# An antibody Fv against a GreA/GreB C-terminal domain

An arginine with another arginine right beside it marks this site on a bacterial GreA/GreB C-terminal domain-containing protein. All structures and changes in binding described here came from computation, not experiment.

Target sequence: MQTVAAVVPARARAQAKDRVELGCRVVVREARSRRAHTLTLVSPGEADPERDHISTESPLGQALLGRRLGESITIRAPIGELQYHIIEIT

Starting Fv: VH: QVQLQESGPGLVKPSQTLSLTCTVSGYSITDGYDWNWIRQHPGKGLEWIGYISYWGLTNYNPSLKSRVTISRDTSKNQFSLKLSSVTAADTAVYYCARSGGGKDYWGQGTLVTVSS VL: DVVMTQSPLSLPVTLGQPASISCRSSQSLLDVTGYTSLEWFQQRPGQSPRLLIYGVSNRASGVPDRFSGSGSGTDFTLKISRVEAEDVGVYYCYQGRRYPYTFGQGTKLEIK

Predicted complex (target, then binder):
Amino acid sequence: MQTVAAVVPARARAQAKDRVELGCRVVVREARSRRAHTLTLVSPGEADPERDHISTESPLGQALLGRRLGESITIRAPIGELQYHIIEIT
Amino acid sequence: QVQLQESGPGLVKPSQTLSLTCTVSGYSITDGYDWNWIRQHPGKGLEWIGYISYWGLTNYNPSLKSRVTISRDTSKNQFSLKLSSVTAADTAVYYCARSGGGKDYWGQGTLVTVSS
Amino acid sequence: DVVMTQSPLSLPVTLGQPASISCRSSQSLLDVTGYTSLEWFQQRPGQSPRLLIYGVSNRASGVPDRFSGSGSGTDFTLKISRVEAEDVGVYYCYQGRRYPYTFGQGTKLEIK
């Protein structure tokens, strides 16, 4: 049973969230990595390869949308499948 | 065996752009890991400048973000640093490094002096 | 920014004796998966930094077992059980938990 589509709230400063949605700042860590990667989910028109702004329609953005803190996602790379854990959502 | 080597001018005039290239052998920069630039000021500690990940995500130190660009040329297996509007405060040894897994690989470092 | 504070900043040690370096972070380095993004690097005179320890206590490849790391939360320690001449250099702690990633000031280890 589906509920009403997510509403984009007014941006509040650095609030923790429990699910990834458009406009969230997301911190992930790949299982082999020793540090976190920070990115922001944005609409396709706002994506910027010279920033940490990732389109919600990109493979990574699609994999992240709707996920919760502590969940992992899998990304295919030439070296194989890489597992990223979501360690922060704001 | 993975090796990284920095190259670029050792002397840059104030207000110009510092430009360095890291040439990587023994591993493809698009296959994994983060590809970093780090610098060390004379008589001081280490400062992380930024990285480009194997899939192209960049993150930059906020203190430098308006002046820094990290890019790659995958056909040459190279990644590069550009730092604009330099001053004497940007004089440092610049390192490139692959981070991740149970071992890092660092270049030997190259001194860049900003002087008129 | 997470501030990484090392002590001592200068550490003269007699060959064969133990050495201990402290590092304190201004914020916890633990994430929700249970990983603590705390690392130690060694920089010998005239050389590039070298990863010694990651995840608080895991030795990097090729690092001798006389090096060990411990700690939790915000307080961390690097120990060298018996200092050798090749251990001379500067040791840095580092955090990769929170953007921007930061290093401690360094601890210069010297043989006295």

That residue, Arg34, and its neighbor Arg35 lay on a strand that continued through Ala36, His37 and Thr38. Binder residues are labeled HC (heavy chain) or LC (light chain) and numbered sequentially along each chain; unlabeled residues belong to the target. Each variant was built on, and compared with, the incumbent, the best design so far.

## HC Ser99Arg

HC Ser99Arg, in CDR-H3, was predicted to be neutral, and the starting design stayed. The serine had only grazed Arg34 and Arg35, whereas the arginine lay against Arg35, bringing like charges together. HC Asp34 and HC Asn36 lost their bonds to Arg35, which new backbone hydrogen bonds elsewhere may have offset.

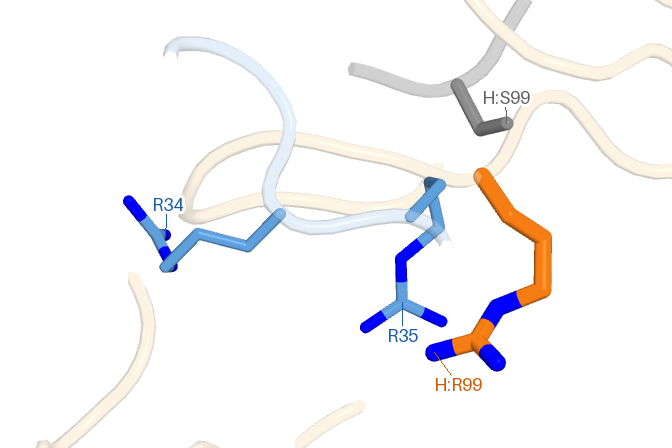
HC Ser99Arg near Arg34 and Arg35, with the old side chain gray, the new one orange and target residues blue. In every panel, a dashed line is a polar contact in that particular model; a bond that most other predictions lack is treated as absent in the text.

## HC Asn59Arg and LC Tyr99Gln

With HC Asn59Arg and LC Tyr99Gln, the variant ranked higher and became the incumbent. In CDR-H2, the asparagine had hydrogen-bonded to the Thr38 backbone; the longer, positive arginine formed a salt bridge with Asp52. LC position 99, in CDR-L3, made only glancing contact before and after. CDR-H1 also gained contacts with Pro78 and Ile79, so the benefit had several possible sources.

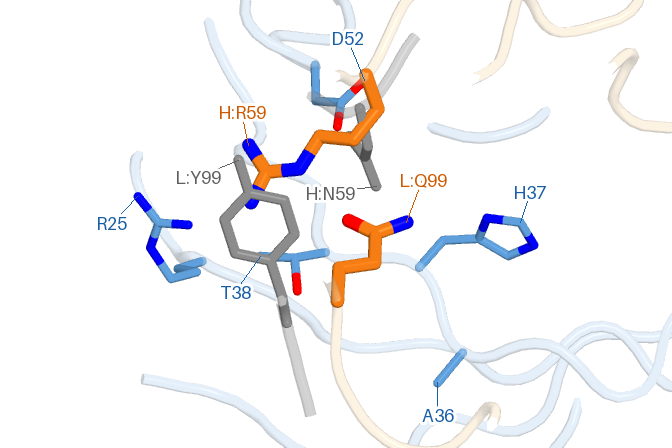
HC Asn59Arg and LC Tyr99Gln with Arg25, Ala36, His37, Thr38 and Asp52.

## HC Tyr33His and LC Arg97Tyr

HC Tyr33His with LC Arg97Tyr ranked lower. The smaller histidine in CDR-H1 still touched Arg32 but lost Ile79. In CDR-L3, tyrosine preserved the packing against Ile87 but replaced a salt bridge to Glu88 with a hydrogen bond. Either loss could have mattered.

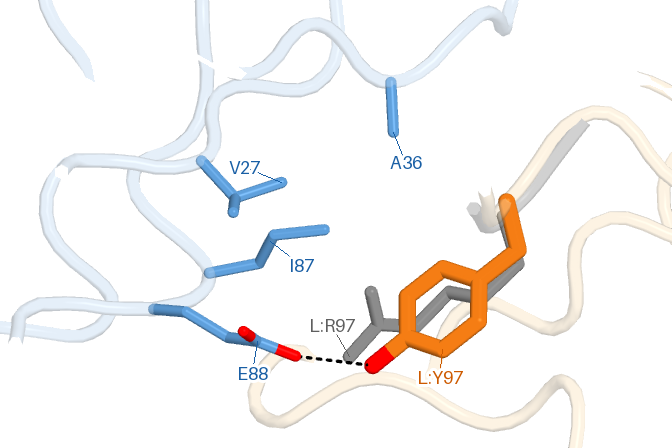
LC Arg97Tyr beside Val27, Ala36, Ile87 and Glu88.

## HC Leu57Lys and LC Tyr54Arg

Together, HC Leu57Lys and LC Tyr54Arg were predicted to be strongly deleterious. The CDR-H2 lysine gave up leucine's contact with Ile54 and gained a salt bridge to Asp52, while HC Thr58 lost its hydrogen bonds to Pro49. The framework tyrosine had rested against Arg34, and its replacement put a positive charge there. Repulsion plausibly contributed, though neither mutation was tested alone.

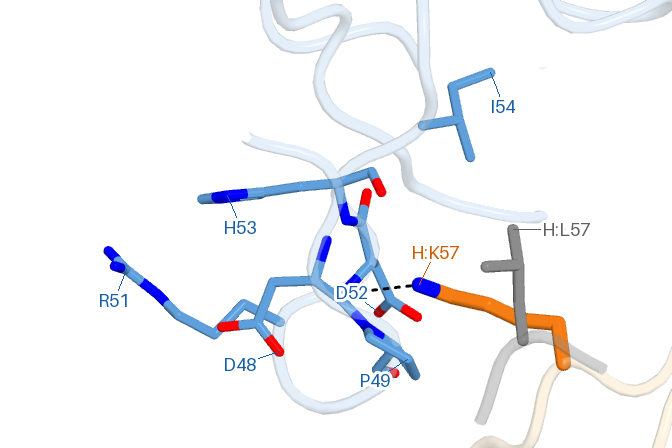
HC Leu57Lys near Pro49, Asp52 and Ile54.

## HC Gly100Asp

HC Gly100Asp was predicted to be beneficial and was carried forward. The CDR-H3 glycine had merely brushed Arg32, Ser33 and Arg34. Aspartate supplied a carboxylate that paired with Arg32, and nearby HC Tyr33 and HC Gly101 gained hydrogen bonds. Complementing this positive loop probably helped, as may the added contacts around it.

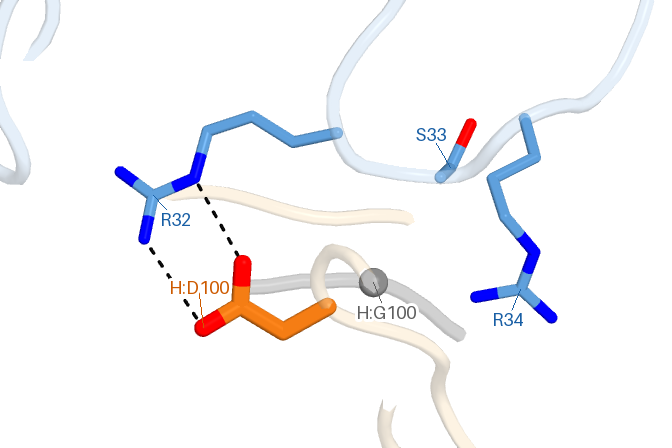
HC Gly100Asp beside Arg32, Ser33 and Arg34.

## HC Thr30Ser

HC Thr30Ser left the ranking about level, so the incumbent remained. Both side chains at this CDR-H1 position scarcely reached Pro78, suggesting that threonine's extra methyl group did little.

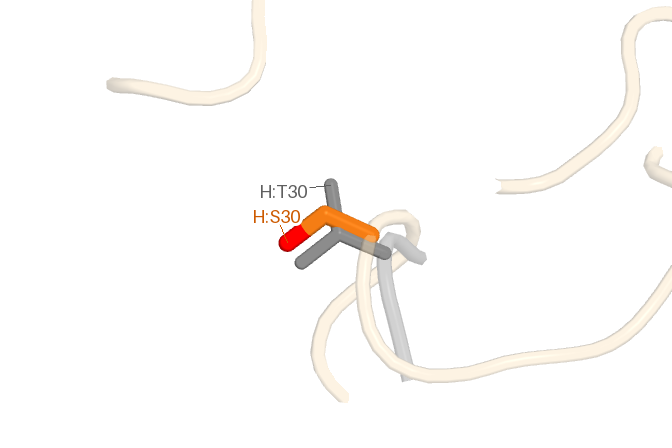
HC Thr30Ser, with no target residue close enough to draw.

## HC Asp31Glu, HC Asp34Gly and LC Tyr101Gly

Combining HC Asp31Glu, HC Asp34Gly and LC Tyr101Gly lowered the ranking. In CDR-H1, glutamate kept the Pro78 contact but lost a backbone hydrogen bond with Ile79, and glycine gave up the bond to His37. Removing the CDR-L3 tyrosine erased packing on Arg35 and a hydrogen bond to the Ala36 backbone. The two glycines likely left the central strand less supported.

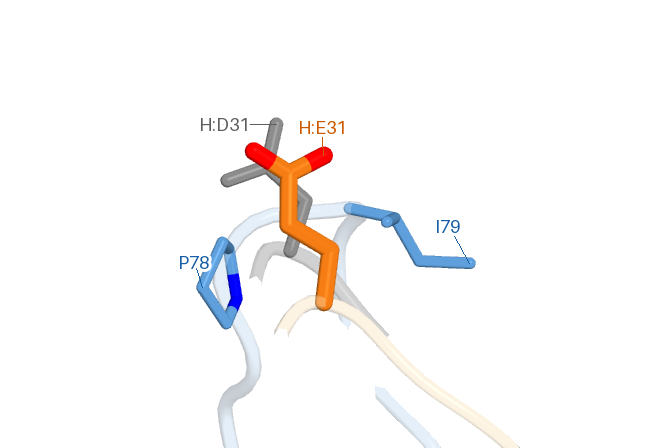
HC Asp31Glu next to Pro78 and Ile79.

## LC Leu29Ile, LC Val32Ser and LC Arg97Tyr

The variant carrying LC Leu29Ile, LC Val32Ser and LC Arg97Tyr ranked far lower. LC position 29 had no lasting target contact either way. Also in CDR-L1, serine gained a hydrogen bond to the Ile87 backbone but put a polar group against Leu69 and Ile87, a greasy patch probably better suited to valine. The tyrosine again forfeited the Glu88 salt bridge.

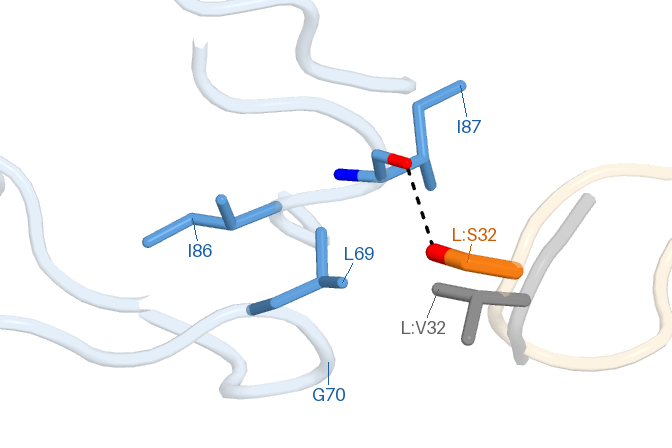
LC Val32Ser among Leu69, Gly70, Ile86 and Ile87.

## HC Leu57Ile, LC Tyr54Trp and LC Arg97Asn

HC Leu57Ile, LC Tyr54Trp and LC Arg97Asn together were predicted to be highly deleterious. Isoleucine retained the contact with Pro49, and tryptophan the one with Arg34. The short, uncharged asparagine, however, lost Glu88 and barely reached Ile87. That was the clearest loss, although the other substitutions may have fitted poorly too.

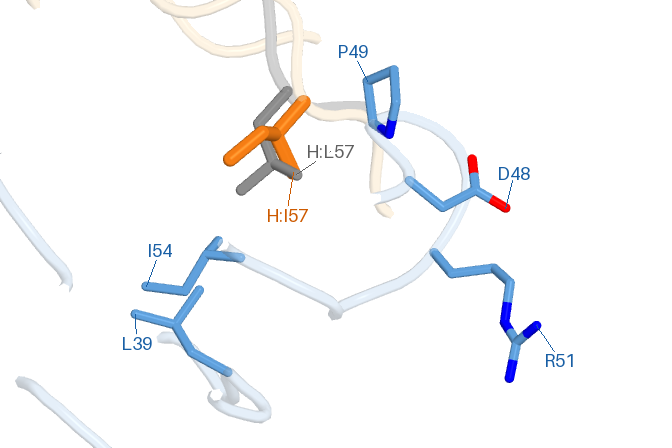
HC Leu57Ile near Leu39, Pro49 and Ile54.

## LC Gly96Ala

LC Gly96Ala was predicted to be neutral and did not displace the incumbent. This CDR-L3 position kept its backbone hydrogen bond with Ala36, and the added methyl group lay against Arg35, apparently tolerated without adding much.

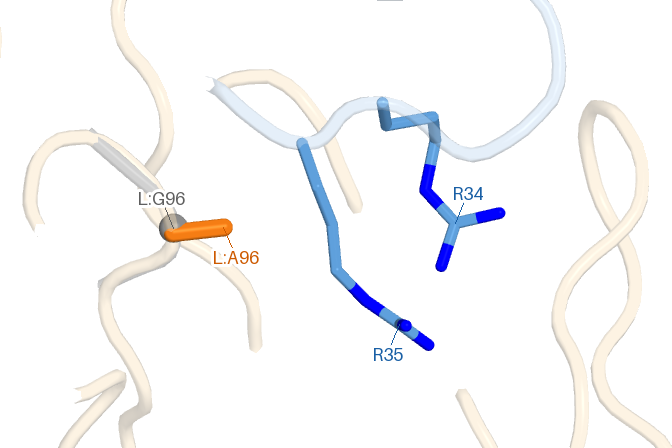
LC Gly96Ala beside Arg34 and Arg35.

## HC Tyr33Met and HC Asp100Trp

For HC Tyr33Met with HC Asp100Trp, the ranking hardly moved, and neither was kept. Methionine touched Arg32 but lost tyrosine's hydrogen bond to it and the Ile79 contact. Tryptophan gave up the Arg32 salt bridge while covering both Arg32 and Ile79. Broad packing may therefore have substituted for charge pairing.

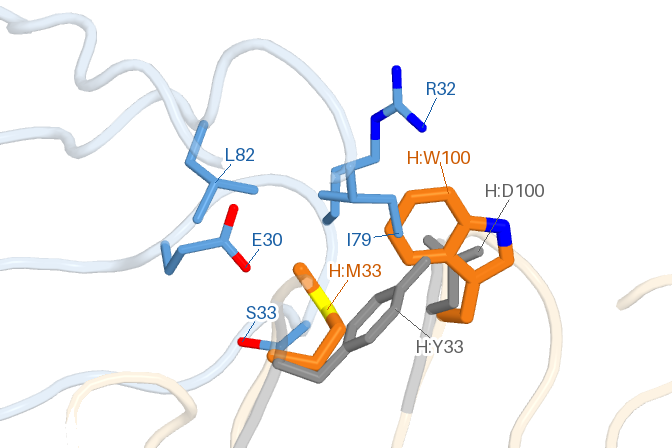
HC Tyr33Met and HC Asp100Trp near Arg32, Ser33, Ile79 and Leu82.

## HC Trp55Ser, LC Gly96Ala and LC Tyr101Trp

HC Trp55Ser, LC Gly96Ala and LC Tyr101Trp ranked higher as a set, and all passed into the incumbent. The CDR-H2 serine abandoned a contact with Leu60, while alanine again met Arg35. The new tryptophan kept the bond to Ala36 and extended the packing from Arg35 across Ala36 and His37. LC Gln99 also gained hydrogen bonds to His37 and the Thr38 backbone. Fuller coverage of the strand was a plausible cause, but only the alanine had been tested alone, with no apparent effect.

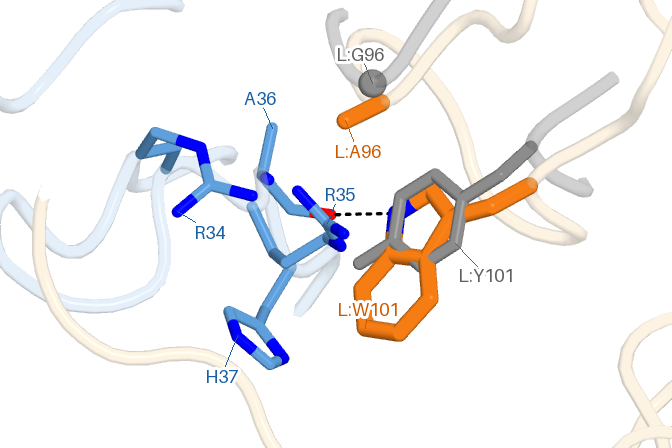
LC Tyr101Trp and LC Gly96Ala along Arg34, Arg35, Ala36 and His37.

## HC Thr30Ser and LC Arg98Gly

Pairing HC Thr30Ser with LC Arg98Gly was predicted to be neutral, leaving the incumbent in place. Serine again only skimmed Pro78. The CDR-L3 glycine lost a salt bridge to Glu88 at little apparent cost, perhaps because LC Arg97 still paired with that carboxylate.

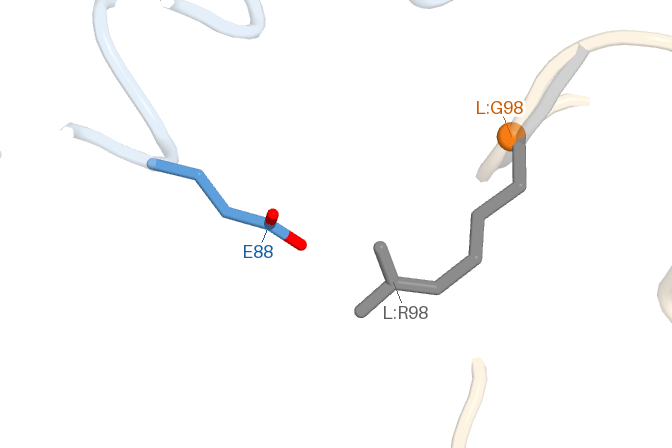
LC Arg98Gly near Glu88.

## LC Glu39Ala

LC Glu39Ala ranked far lower. The CDR-L1 glutamate had formed salt bridges with both Arg34 and Arg35. The variant could not be placed reliably on the target, so its contacts were unknown, but this lone mutation suggested that balancing the arginine pair was central to predicted binding.

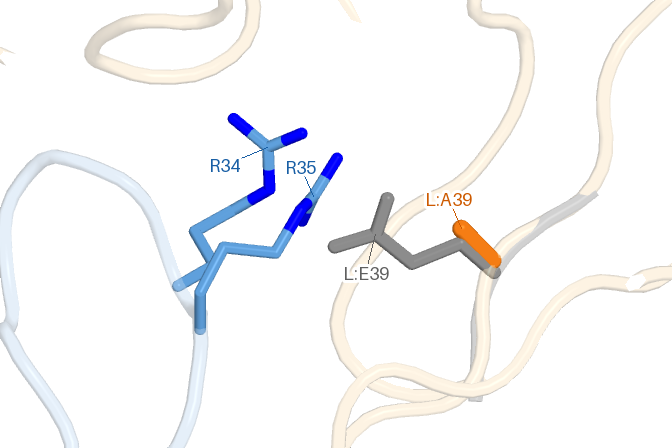
LC Glu39Ala beside Arg34 and Arg35, with the variant laid onto the earlier design's pose.

## HC Gly32Gln and LC Asp31Arg

HC Gly32Gln plus LC Asp31Arg was predicted to be severely deleterious, and the variant's binding orientation was uncertain. The CDR-H1 glycine had lightly touched Ile79, while the CDR-L1 aspartate had paired with Arg29 and rested on Ile87. Reversing that charge could have repelled Arg29, though the bulkier glutamine might also have interfered.

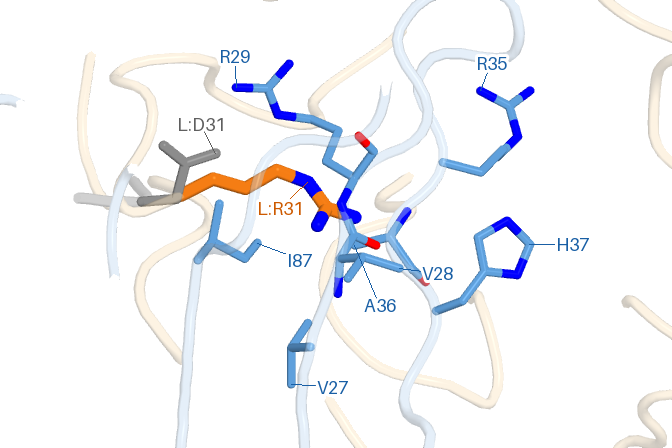
LC Asp31Arg near Arg29 and Ile87, with the variant laid onto the earlier design's pose.

## What the target wants

The best design carried HC Trp55Ser, Asn59Arg and Gly100Asp, and LC Gly96Ala, Tyr99Gln and Tyr101Trp. It ranked far higher than the start and had a confidently modeled interface.

Final Fv: VH: QVQLQESGPGLVKPSQTLSLTCTVSGYSITDGYDWNWIRQHPGKGLEWIGYISYSGLTRYNPSLKSRVTISRDTSKNQFSLKLSSVTAADTAVYYCARSDGGKDYWGQGTLVTVSS VL: DVVMTQSPLSLPVTLGQPASISCRSSQSLLDVTGYTSLEWFQQRPGQSPRLLIYGVSNRASGVPDRFSGSGSGTDFTLKISRVEAEDVGVYYCYQARRQPWTFGQGTKLEIK

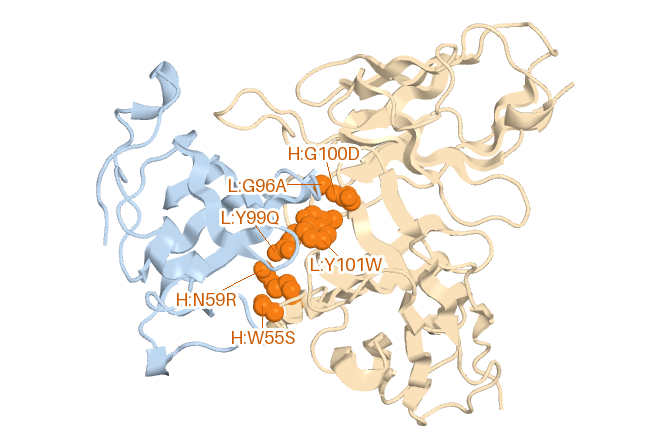
The final complex, with the target pale blue, the binder pale orange and side chains that differ from the start as orange spheres.

The predictions favored carboxylates facing the target's arginines, most clearly LC Glu39, which shared Arg34 and Arg35 with HC Asp104, and probably LC Asp31 at Arg29. HC position 100 preferred aspartate to glycine, though its salt bridge was absent from the final model and tryptophan was tolerated alongside HC Met33.

Elsewhere they favored a large aromatic at LC 101 along Arg35 to His37, a hydrogen-bonding side chain at LC 99, and a small residue at LC 96. Hydrophobic LC Val32 suited Leu69 and Ile87, and LC Arg97 suited Ile87 and Glu88. Those preferences rested largely on combined mutations, whereas HC Thr30 and LC Arg98 appeared replaceable.

The predictions argued against removing LC Glu39 and, less directly, against replacing LC Arg97 or LC Tyr54, stripping side chains from the central strand's partners, or placing positive charge against Arg29 or Arg34.